Side-chain edits in a minibinder against 3-oxoacyl-[acyl-carrier-protein] reductase

A tyrosine in one of the target's loops was the landmark of this site, with the end of the starting binder gathered around its ring. The target was 3-oxoacyl-[acyl-carrier-protein] reductase from leotiomyceta, and the binder was a helical minibinder of 91 residues. All structures and outcomes here are computed predictions, and none was tested at the bench.

Target sequence: MADFHGKLAIITGAAKESGIGFATAWLLAEKGADVVLHYNTNQAAAEASVAKIRTLGVTAIAVQADATSPEFGRTIVKAFEEAFPGRNIDIIVNNAGYAAFSPSVTSFTLKEFDDSFHANVRGPLLLLEAALPHLASPGGRIINIGTVVARLGSKFAGIYAGSKAALNAMTLGWAEELGERGITVNVVAPGPIGTDLAPPEEHDLIQKFRAIQHLKRNGTAKEVAEIIAFLASAGSAFVTGQVIGVDGGLSYV

Starting binder: SDEEEDAEKLFDVLDRLLERLIDVGASSDDAPEFLFFLMQGAFDQGFTEKETYEIFAEFEATADAKIEAGKDGDELMADLFEHMNKAFFDY

Predicted starting complex, target first:
């Protein structure tokens, strides 16, 4: 596992202990990284999560921000500047997101569309814009959390799938621009995540899903976080502009 | 174990909701996939099996009244999505 001593990571959507965002924050902090943990409404979970991360002997803060706000990036970076004066931002993990219900071209709301694109597309852009003066050059790392659904499509969440596909496309442009500074930009696209102690494997819902997946189980938040941590490390310096599925083979179909 | 019990409760409430959805006209192909999509969305947002069960059970407590008020399967699915939306996403 890479050493993150002296590194600082901003991780959005990281309040819930069982989530990918927290698993990533925990793993980076175990290896020495200081952490800015973003949340919007789940203050109690965010405070508990920061307290746990601090037991690892690193500095951690929680930052409240609304990913649909035009101030999203500035709010987070201002908190970073206040808590970590003179430091660089080494790692950005864009994990905060929103999924709209969109089962038909005739059954959605403009608010659901706007919230999806503001949170999933504009939010990461605004954070990058605000963070740019502080990004470590060389050595900075941007990891966008995507979804296998961006490639596969979704009957119930086409707007969500579209927003994550837009983020995938923007990742390529960022990788080109920021590569000149020695900064890498990648997507991690999870498949289904949950504990192995989830519902009995023979349940009808699970069996249908497992029929097309090569590793016949859910992944864990930790398994996704390990790939994010690798992409955050010095060892991944030649990996940029990629969309990397962490999905048990689901997206290969 | 407590985790095994939580998982069983979650799938039990999903099965009961599925039955109600189908009884009022939801597609037998779409409704299971929809419920799986919602459950997986909760997990992706970091909700535990217990927390996810509790959100679905809260909706279940209102489902019979909604059906009595004349909601069909598609309308009930839309109501369930709205119910889960306010709980699932912290953006």
């Amino acid at each position: 596992m890479a050493d993150f001593h002296g590194k600082l990571a901003i991780i959005t959507g990281a309040a819930k202990e069982s989530g990918i965002g927290f698993a990533t924050a925990w793993l980076l902090a175990e290896k020495g990284a200081d952490v800015v943990l973003h949340y919007n409404t789940n203050q109690a979970a965010a405070e508990a999560s920061v307290a746990k991360i601090r037991t690892l002997g690193v500095t951690a803060i929680a930052v409240q921000a609304d990913a649909t706000s035009p101030e999203f990036g500035r709010t987070i970076v201002k908190a970073f500047e206040e808590a970590f004066p003179g430091r660089n931002i080494d790692i950005i993990v864009n994990n905060a997101g929103y999924a709209a219900f969109s089962p038909s071209v005739t059954s959605f709301t403009l608010k659901e569309f706007d919230d999806s694109f503001h949170a999933n597309v504009r939010g990461p852009l605004l954070l990058l814009e605000a963070a740019l003066p502080h990004l470590a050059s060389p050595g900075g790392r941007i990891i966008n959390i995507g979804t296998v659904v961006a490639r596969l499509g979704s009957k119930f969440a086409g707007i969500y799938a579209g927003s994550k596909a837009a983020l995938n496309a923007m990742t390529l442009g960022w990788a080109e621009e920021l590569g000149e500074r020695g900064i890498t930009v990648n997507v991690v696209a999870p498949g289904p995540i949950g504990t192995d102690l989830a519902p009995p494997e023979e349940h009808d819902l699970i069996q249908k899903f497992r029929a097309i997946q090569h590793l016949k189980r859910n992944g864990t938040a930790k398994e996704v976080a390990e790939i994010i941590a690798f992409l955050a490390s010095a060892g991944s310096a030649f990996v940029t502009g990629q969309v990397i599925g962490v999905d048990g083979g689901l997206s290969y179909v | 174990s407590d985790e095994e019990e939580d998982a069983e409760k979650l799938f039990d409430v999903l099965d009961r909701l599925l039955e109600r959805l189908i009884d009022v006209g939801a597609s037998s192909d779409d409704a299971p996939e929809f419920l799986f999509f919602l459950m997986q969305g909760a997990f992706d947002q970091g909700f535990t099996e217990k927390e996810t069960y509790e959100i679905f059970a809260e909706f279940e407590a209102t489902a019979d009244a909604k059906i009595e008020a004349g909601k069909d399967g598609d309308e009930l699915m839309a109501d369930l999505f709205e119910h889960m939306n306010k709980a699932f996403f912290d953006y």

At the start, the binder's fourth helix lay against that tyrosine, Tyr98, and the target loop running on to Phe101. Its second helix covered target Phe156, Ile206 and Phe209, while its first reached target His203. Each trial edited the best design so far, called the baseline, and was compared with it.

Trial 1 made Asp15Tyr in the first helix, where the aspartate hydrogen-bonded to target His203. The prediction amounted to a neutral change, and the baseline stayed. The tyrosine only grazed the histidine, so the hydrogen bond was probably either worth little or offset by small shifts elsewhere.

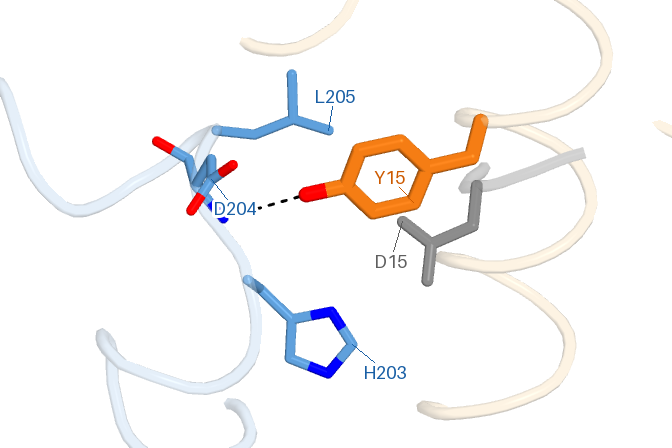
Asp15Tyr beside target His203, Asp204 and Leu205, with the old side chain in gray, the new one in orange and target residues in blue. In every panel, a dashed line is a polar contact in that particular model; some don't hold up in repeat predictions, and the text doesn't count them.

Trial 2 made Phe89Gln in the fourth helix, replacing a ring that rested on target Tyr98 and Ala99. In silico, the edit left affinity about where it was, and it was not kept. Glutamine still lay against Tyr98 and added a hydrogen bond to it, but gave up Ala99. This looked like an even exchange of nonpolar contact for polar contact.

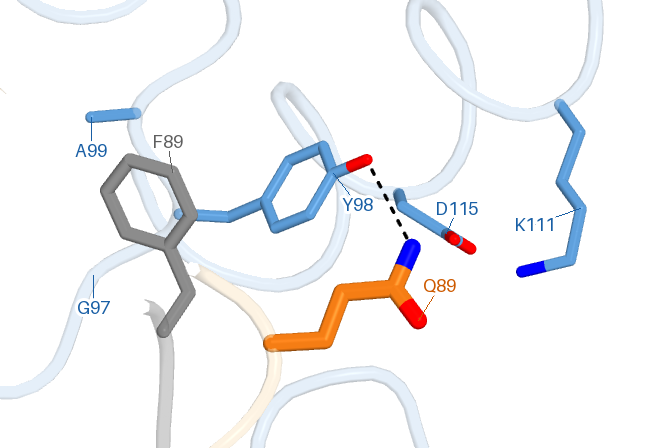
Phe89Gln with target Tyr98, Ala99, Lys111 and Asp115.

Trial 3 made Phe37Leu in the second helix, where the phenylalanine leaned on target Phe156. Taken alone, this variant was predicted to bind more tightly than the baseline, and it was carried forward. Leucine kept Phe156 and also reached target Phe101, while binder Glu33 met target Phe209 and binder Ala78 met target Pro103. A smaller hydrophobic side chain may have fitted more easily between the target's rings and the binder's own bulky Phe36.

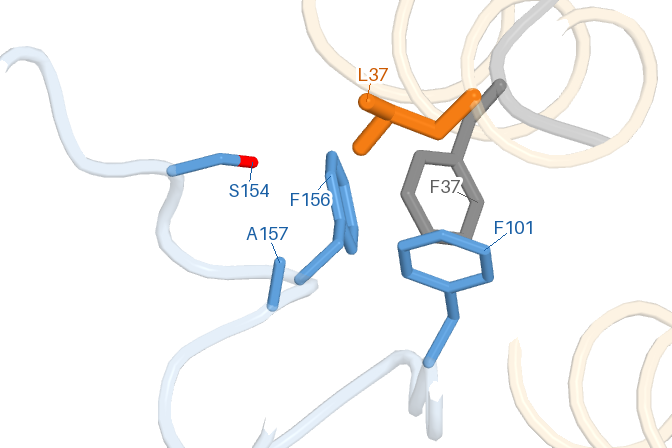
Phe37Leu with target Phe101, Ser154 and Phe156.

Trial 4 combined Asp74Leu/Phe81Ala in the fourth helix. The aspartate had scarcely reached target Pro103, and the phenylalanine had covered target Ala100 and Phe101. On this prediction, the pair made binding stronger, and both edits joined the baseline. Leu74 settled against Pro103, whose nonpolar ring suits leucine better than a carboxylate. Ala81 made only glancing contact, but binder Asn85 now touched target Ala100 and hydrogen-bonded to the backbone of Phe101. Removing the large ring may have let the helix seat better, although neither edit was tried alone and the credit cannot be divided.

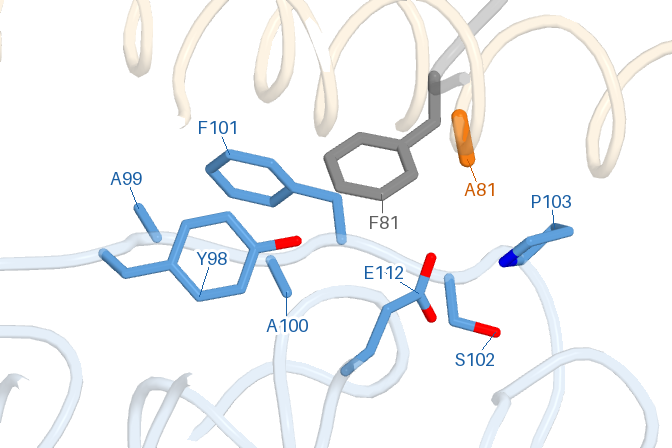
Phe81Ala with target Ala100, Phe101, Ser102 and Pro103.

Trial 5 made Phe89Arg, at a point when the phenylalanine lay against target Thr68, Tyr98 and Asp115. Against the target, the variant was predicted to perform better, and it became the baseline. Arginine kept contact with Tyr98, hydrogen-bonded to it and formed salt bridges with target Glu112 and Asp115, while its backbone bonded to target Asn40. Glutamine had also bonded to Tyr98 without benefit, so charge pairing was the likelier source of the gain. It apparently outweighed both the nearby positive charge of target Lys111 and a lost salt bridge between binder Glu51 and target Lys16.

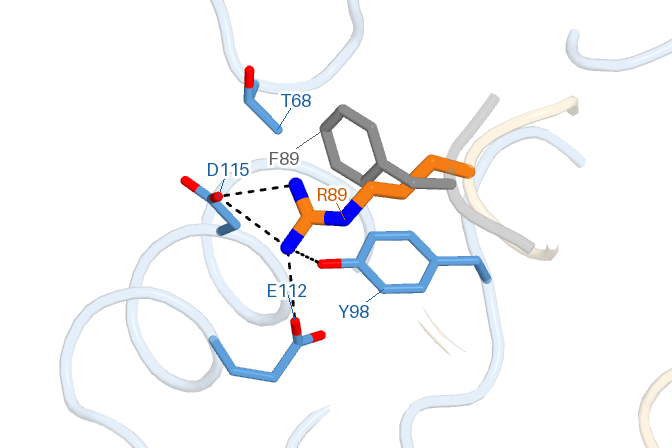
Phe89Arg with target Thr68, Tyr98, Glu112 and Asp115.

Trial 6 made Asp15Pro, again replacing the hydrogen-bond partner of target His203. Predicted affinity showed no real departure from the baseline, so the aspartate stayed. Proline rested on target Glu201 instead, and binder Phe11 came away from His203. Proline usually strains a helix, and the contacts did not explain why it was tolerated here.

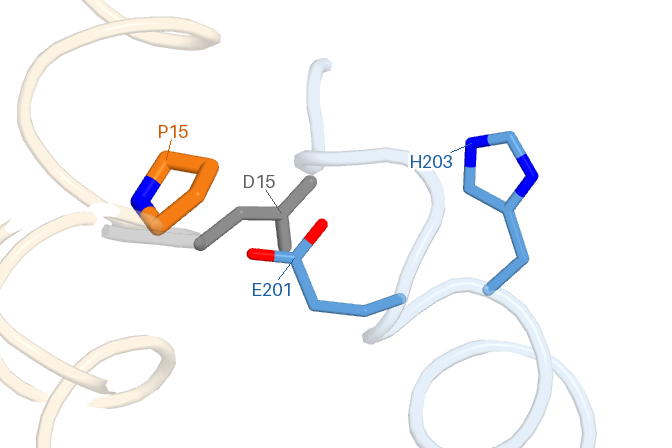
Asp15Pro with target Glu201 and His203.

Trial 7 made Asp90His in the binder's tail, where the aspartate formed a salt bridge with target Lys16 and a hydrogen bond with target Thr41. In sum, the computed effect was neutral, and the edit was set aside. Histidine preserved the bond to Thr41 but lost the lysine. The salt bridge therefore seemed dispensable, though new contacts from binder Phe11, Leu14 and Pro32 to target Leu205 may have compensated.

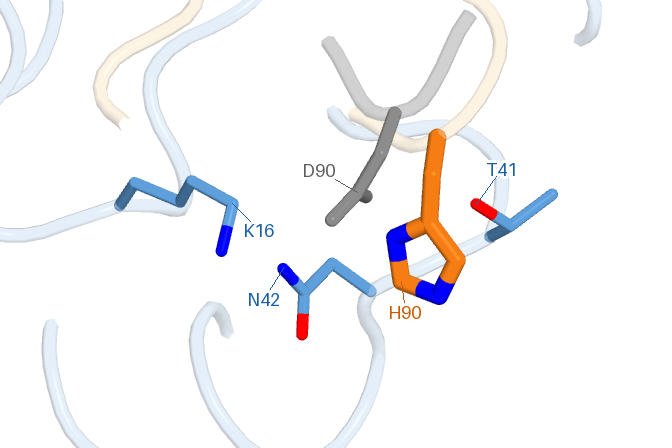
Asp90His with target Lys16, Thr41 and Asn42.

Trial 8 made Asp44Gly in the second helix, removing a side chain that hydrogen-bonded to the backbone of target Ile193. In silico, affinity was essentially unaltered, and the baseline stood. Glycine hardly met Ile193, and binder Gln40 lost its bond to target Asn218, while the same contacts with target Leu205 appeared again. An aspartate must shed water to make such a hydrogen bond, which may have left it little net value.

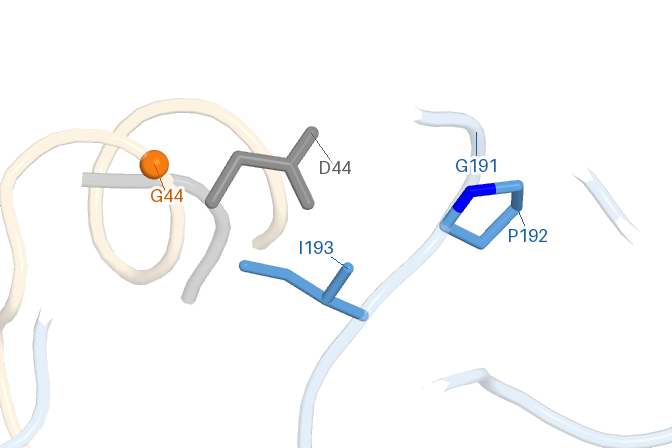
Asp44Gly with target Gly191, Pro192 and Ile193.

Trial 9 made Phe43Ile in the same helix, where the ring sat on target Leu197. By itself, this edit was expected to loosen binding, and it was dropped. Isoleucine missed Leu197 and only brushed target Ile193 and Gly194. The hydrogen bonds from binder Gln40 to target Asn218 and from binder Asp44 to target Ile193 also went. A shorter side chain, branched close to the backbone, may have both filled the space poorly and sat awkwardly in the helix.

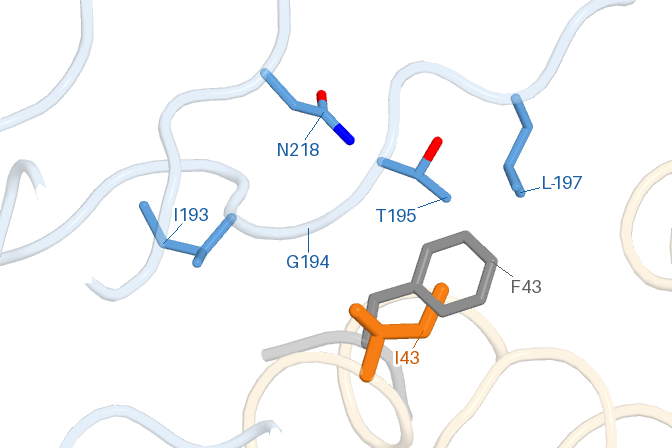
Phe43Ile with target Ile193, Gly194, Leu197 and Asn218.

Trial 10 made Gly46His in the loop after the second helix, where glycine lightly touched target Lys16, Ser18 and Gly19. The prediction was for weaker binding, so glycine was retained. Histidine actually made more contact, lying against target Lys16, Gly19 and Ile20, with hydrogen bonds to Ser18 and the Ile20 backbone. Elsewhere, however, binder Ala81 left target Phe101 and binder Phe88 left target Tyr98. Making room for a side chain may have displaced the binder or distorted a turn that suited glycine.

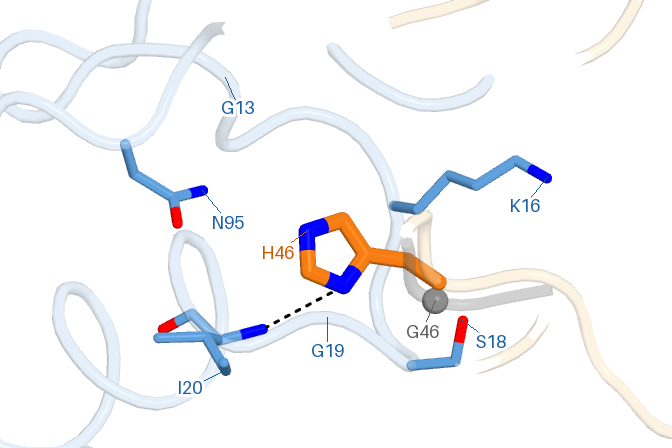
Gly46His with target Lys16, Ser18, Gly19 and Ile20.

Trial 11 made Met77Leu in the fourth helix, where methionine touched target Pro103. The modelled variant performed on par with the baseline and was not adopted. Leucine met the same proline, suggesting that either nonpolar side chain could supply this contact.

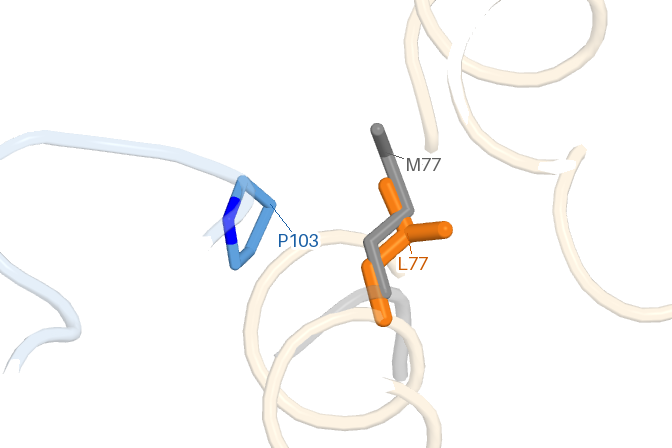
Met77Leu with target Pro103.

Trial 12 paired Gly46Asn/Asp90Gly. The glycine had skimmed target Lys16, Ser18 and Gly19, and the aspartate had held target Lys16 and Thr41. Predicted affinity declined from the baseline, and neither edit was kept. Asn46 pressed against Lys16 and Gly19 and bonded through its backbone to Lys16 and Ser18. Gly90 made no lasting contact, and binder Phe47 slipped off Lys16. Crowding at position 46 would agree with the histidine result, but the loosened tail could also have contributed.

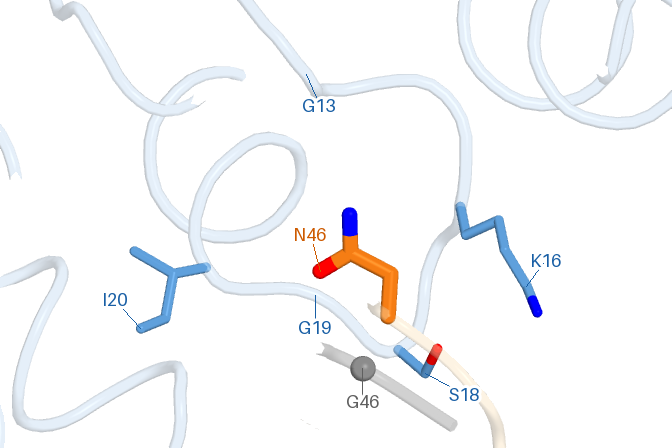
Gly46Asn with target Lys16, Ser18 and Gly19.

Trial 13 combined Phe11Tyr/Phe88Glu. In the first helix, Phe11 had touched target Leu197, Pro200 and His203, and in the fourth, Phe88 had covered target Tyr98, Ala99 and Phe101. Overall, the pair was computed to be neutral, leaving the baseline in place. Tyr11 shifted to target Ala198, Pro199 and Leu205, while Glu88 lay against Ala99 and bonded to its backbone. Binder Met39 and Phe43 both left Leu197. New contacts may have balanced the lost ones, or one edit may have masked the other.

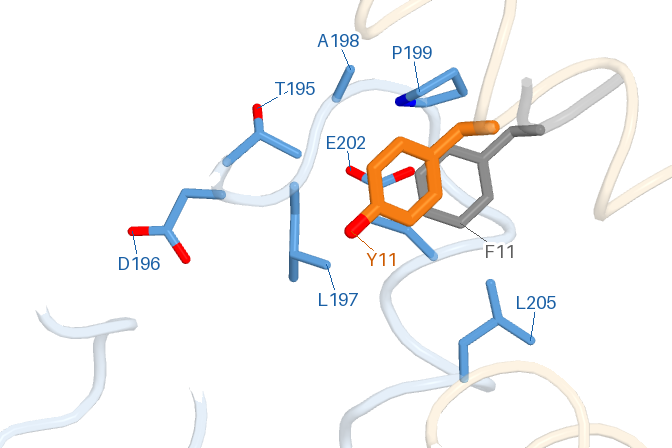
Phe11Tyr with target Leu197, Ala198, Pro199 and Leu205.

Trial 14 made Phe36Val/Leu37Phe in the second helix. Phe36 had rested on target Leu205, Ile206 and Phe209, and Leu37 on target Phe156 and Phe209. In silico, the pair made no appreciable difference to affinity and was not carried forward. Valine kept the partners of the ring it replaced, while Phe37 added target Phe101 and Ser154 to those of leucine. Since phenylalanine at 37 had been the poorer option beside Phe36, a smaller neighbor may have made room for it.

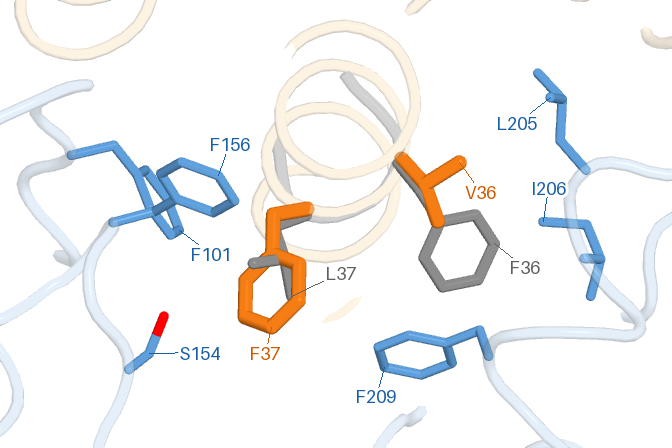
Phe36Val/Leu37Phe with target Phe101, Phe156, Leu205, Ile206 and Phe209.

Trial 15 made Phe36Ala, removing the ring from that same patch of target Leu205, Ile206 and Phe209. Taken alone, the variant was expected to bind about as tightly as the baseline, which stayed. Alanine reached only Leu205. The ring apparently contributed less than its contacts suggested, and they gave no clear reason why.

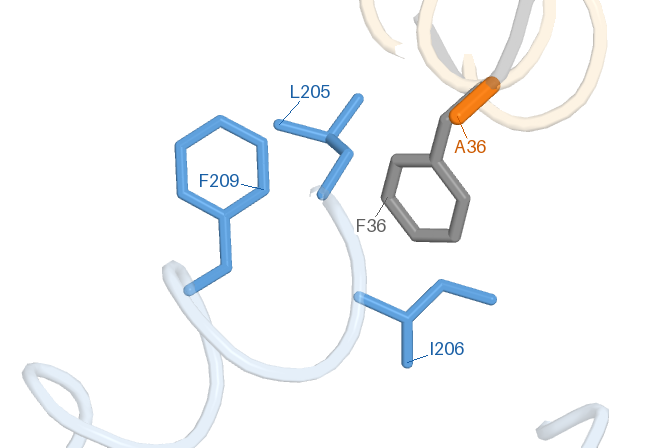
Phe36Ala with target Leu205, Ile206 and Phe209.

Trial 16 combined Glu49Asp/Met77Ala. The glutamate, in the third helix, had lain along target Thr195 and Leu197, and the methionine against target Pro103. On this prediction, binding was much the same, and the pair was set aside. Asp49 gave up Leu197 but hydrogen-bonded to Thr195, and Ala77 still reached the proline. Both shorter side chains kept a foothold, which may explain the tolerance.

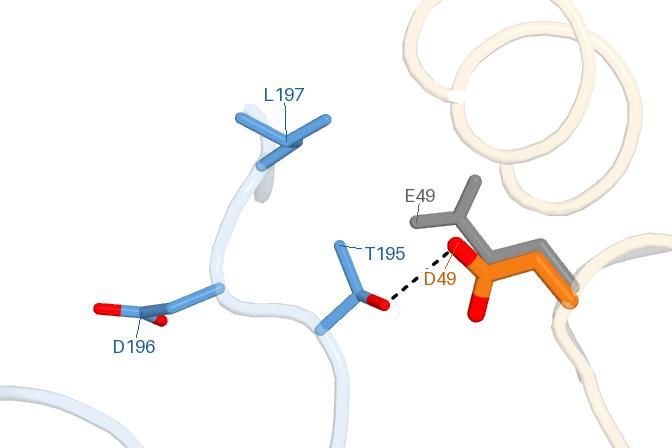
Glu49Asp with target Thr195, Asp196 and Leu197.

Trial 17 made Gly46Val at the loop position bordering target Lys16, Ser18 and Gly19. Against the target, the variant was predicted to perform worse than the baseline, and it was discarded. Valine lay on Ser18 and Gly19 and bonded through its backbone to Lys16. Meanwhile binder Phe47 lost target Lys16, binder Ala81 lost target Phe101, and binder Arg89 lost its hydrogen bond to target Tyr98. As with histidine, added bulk here seemed to buy local contact at the expense of the wider fit.

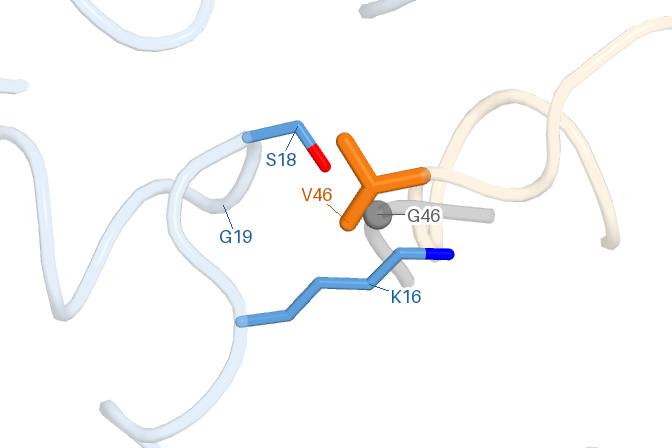
Gly46Val with target Lys16, Ser18 and Gly19.

The best design overall was the one from trial 5, carrying Phe37Leu/Asp74Leu/Phe81Ala/Phe89Arg. It ranked far above the start in the predictions, and its interface was modelled with confidence.

Final binder: SDEEEDAEKLFDVLDRLLERLIDVGASSDDAPEFLFLLMQGAFDQGFTEKETYEIFAEFEATADAKIEAGKDGLELMADLAEHMNKAFRDY

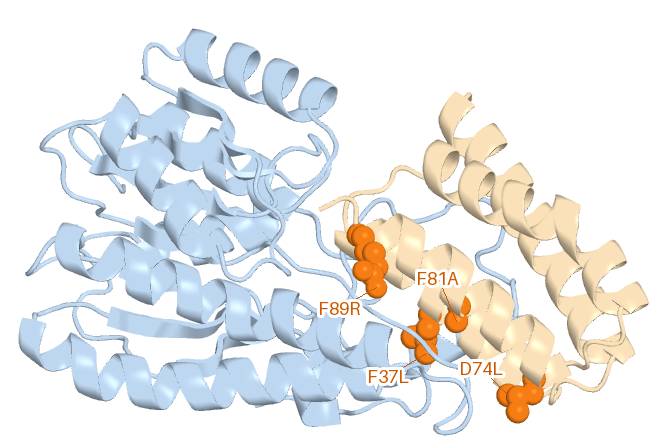
The whole final complex, with the target in pale blue, the binder in pale orange and the side chains that differ from the start as orange spheres.

The predictions favored a binder whose fourth helix followed the target loop from Tyr98 to Pro103. At binder position 89 they preferred arginine, which could lie on target Tyr98 while pairing with Glu112 and Asp115. They also preferred leucine at 74, against target Pro103, together with alanine at 81, beside target Phe101. In the second helix, leucine at 37 suited target Phe156 and Phe209, at least while binder position 36 remained phenylalanine, and phenylalanine at 43 did better than isoleucine near target Leu197. Binder Gln40 and Tyr91 made extensive contacts too, but were never edited, so their importance remained untested.

Binder positions 15, 36, 44, 77 and 90 accepted the single substitutions tried with little predicted effect, even when a hydrogen bond or salt bridge disappeared. What the predictions disfavored was isoleucine in place of the ring at 43, and every variant that put a side chain at 46. They favored keeping glycine there, opposite target Lys16 to Gly19, with modestly sized nonpolar side chains along target Phe101, Pro103 and Phe156 and a positive charge facing the acidic patch beside Tyr98.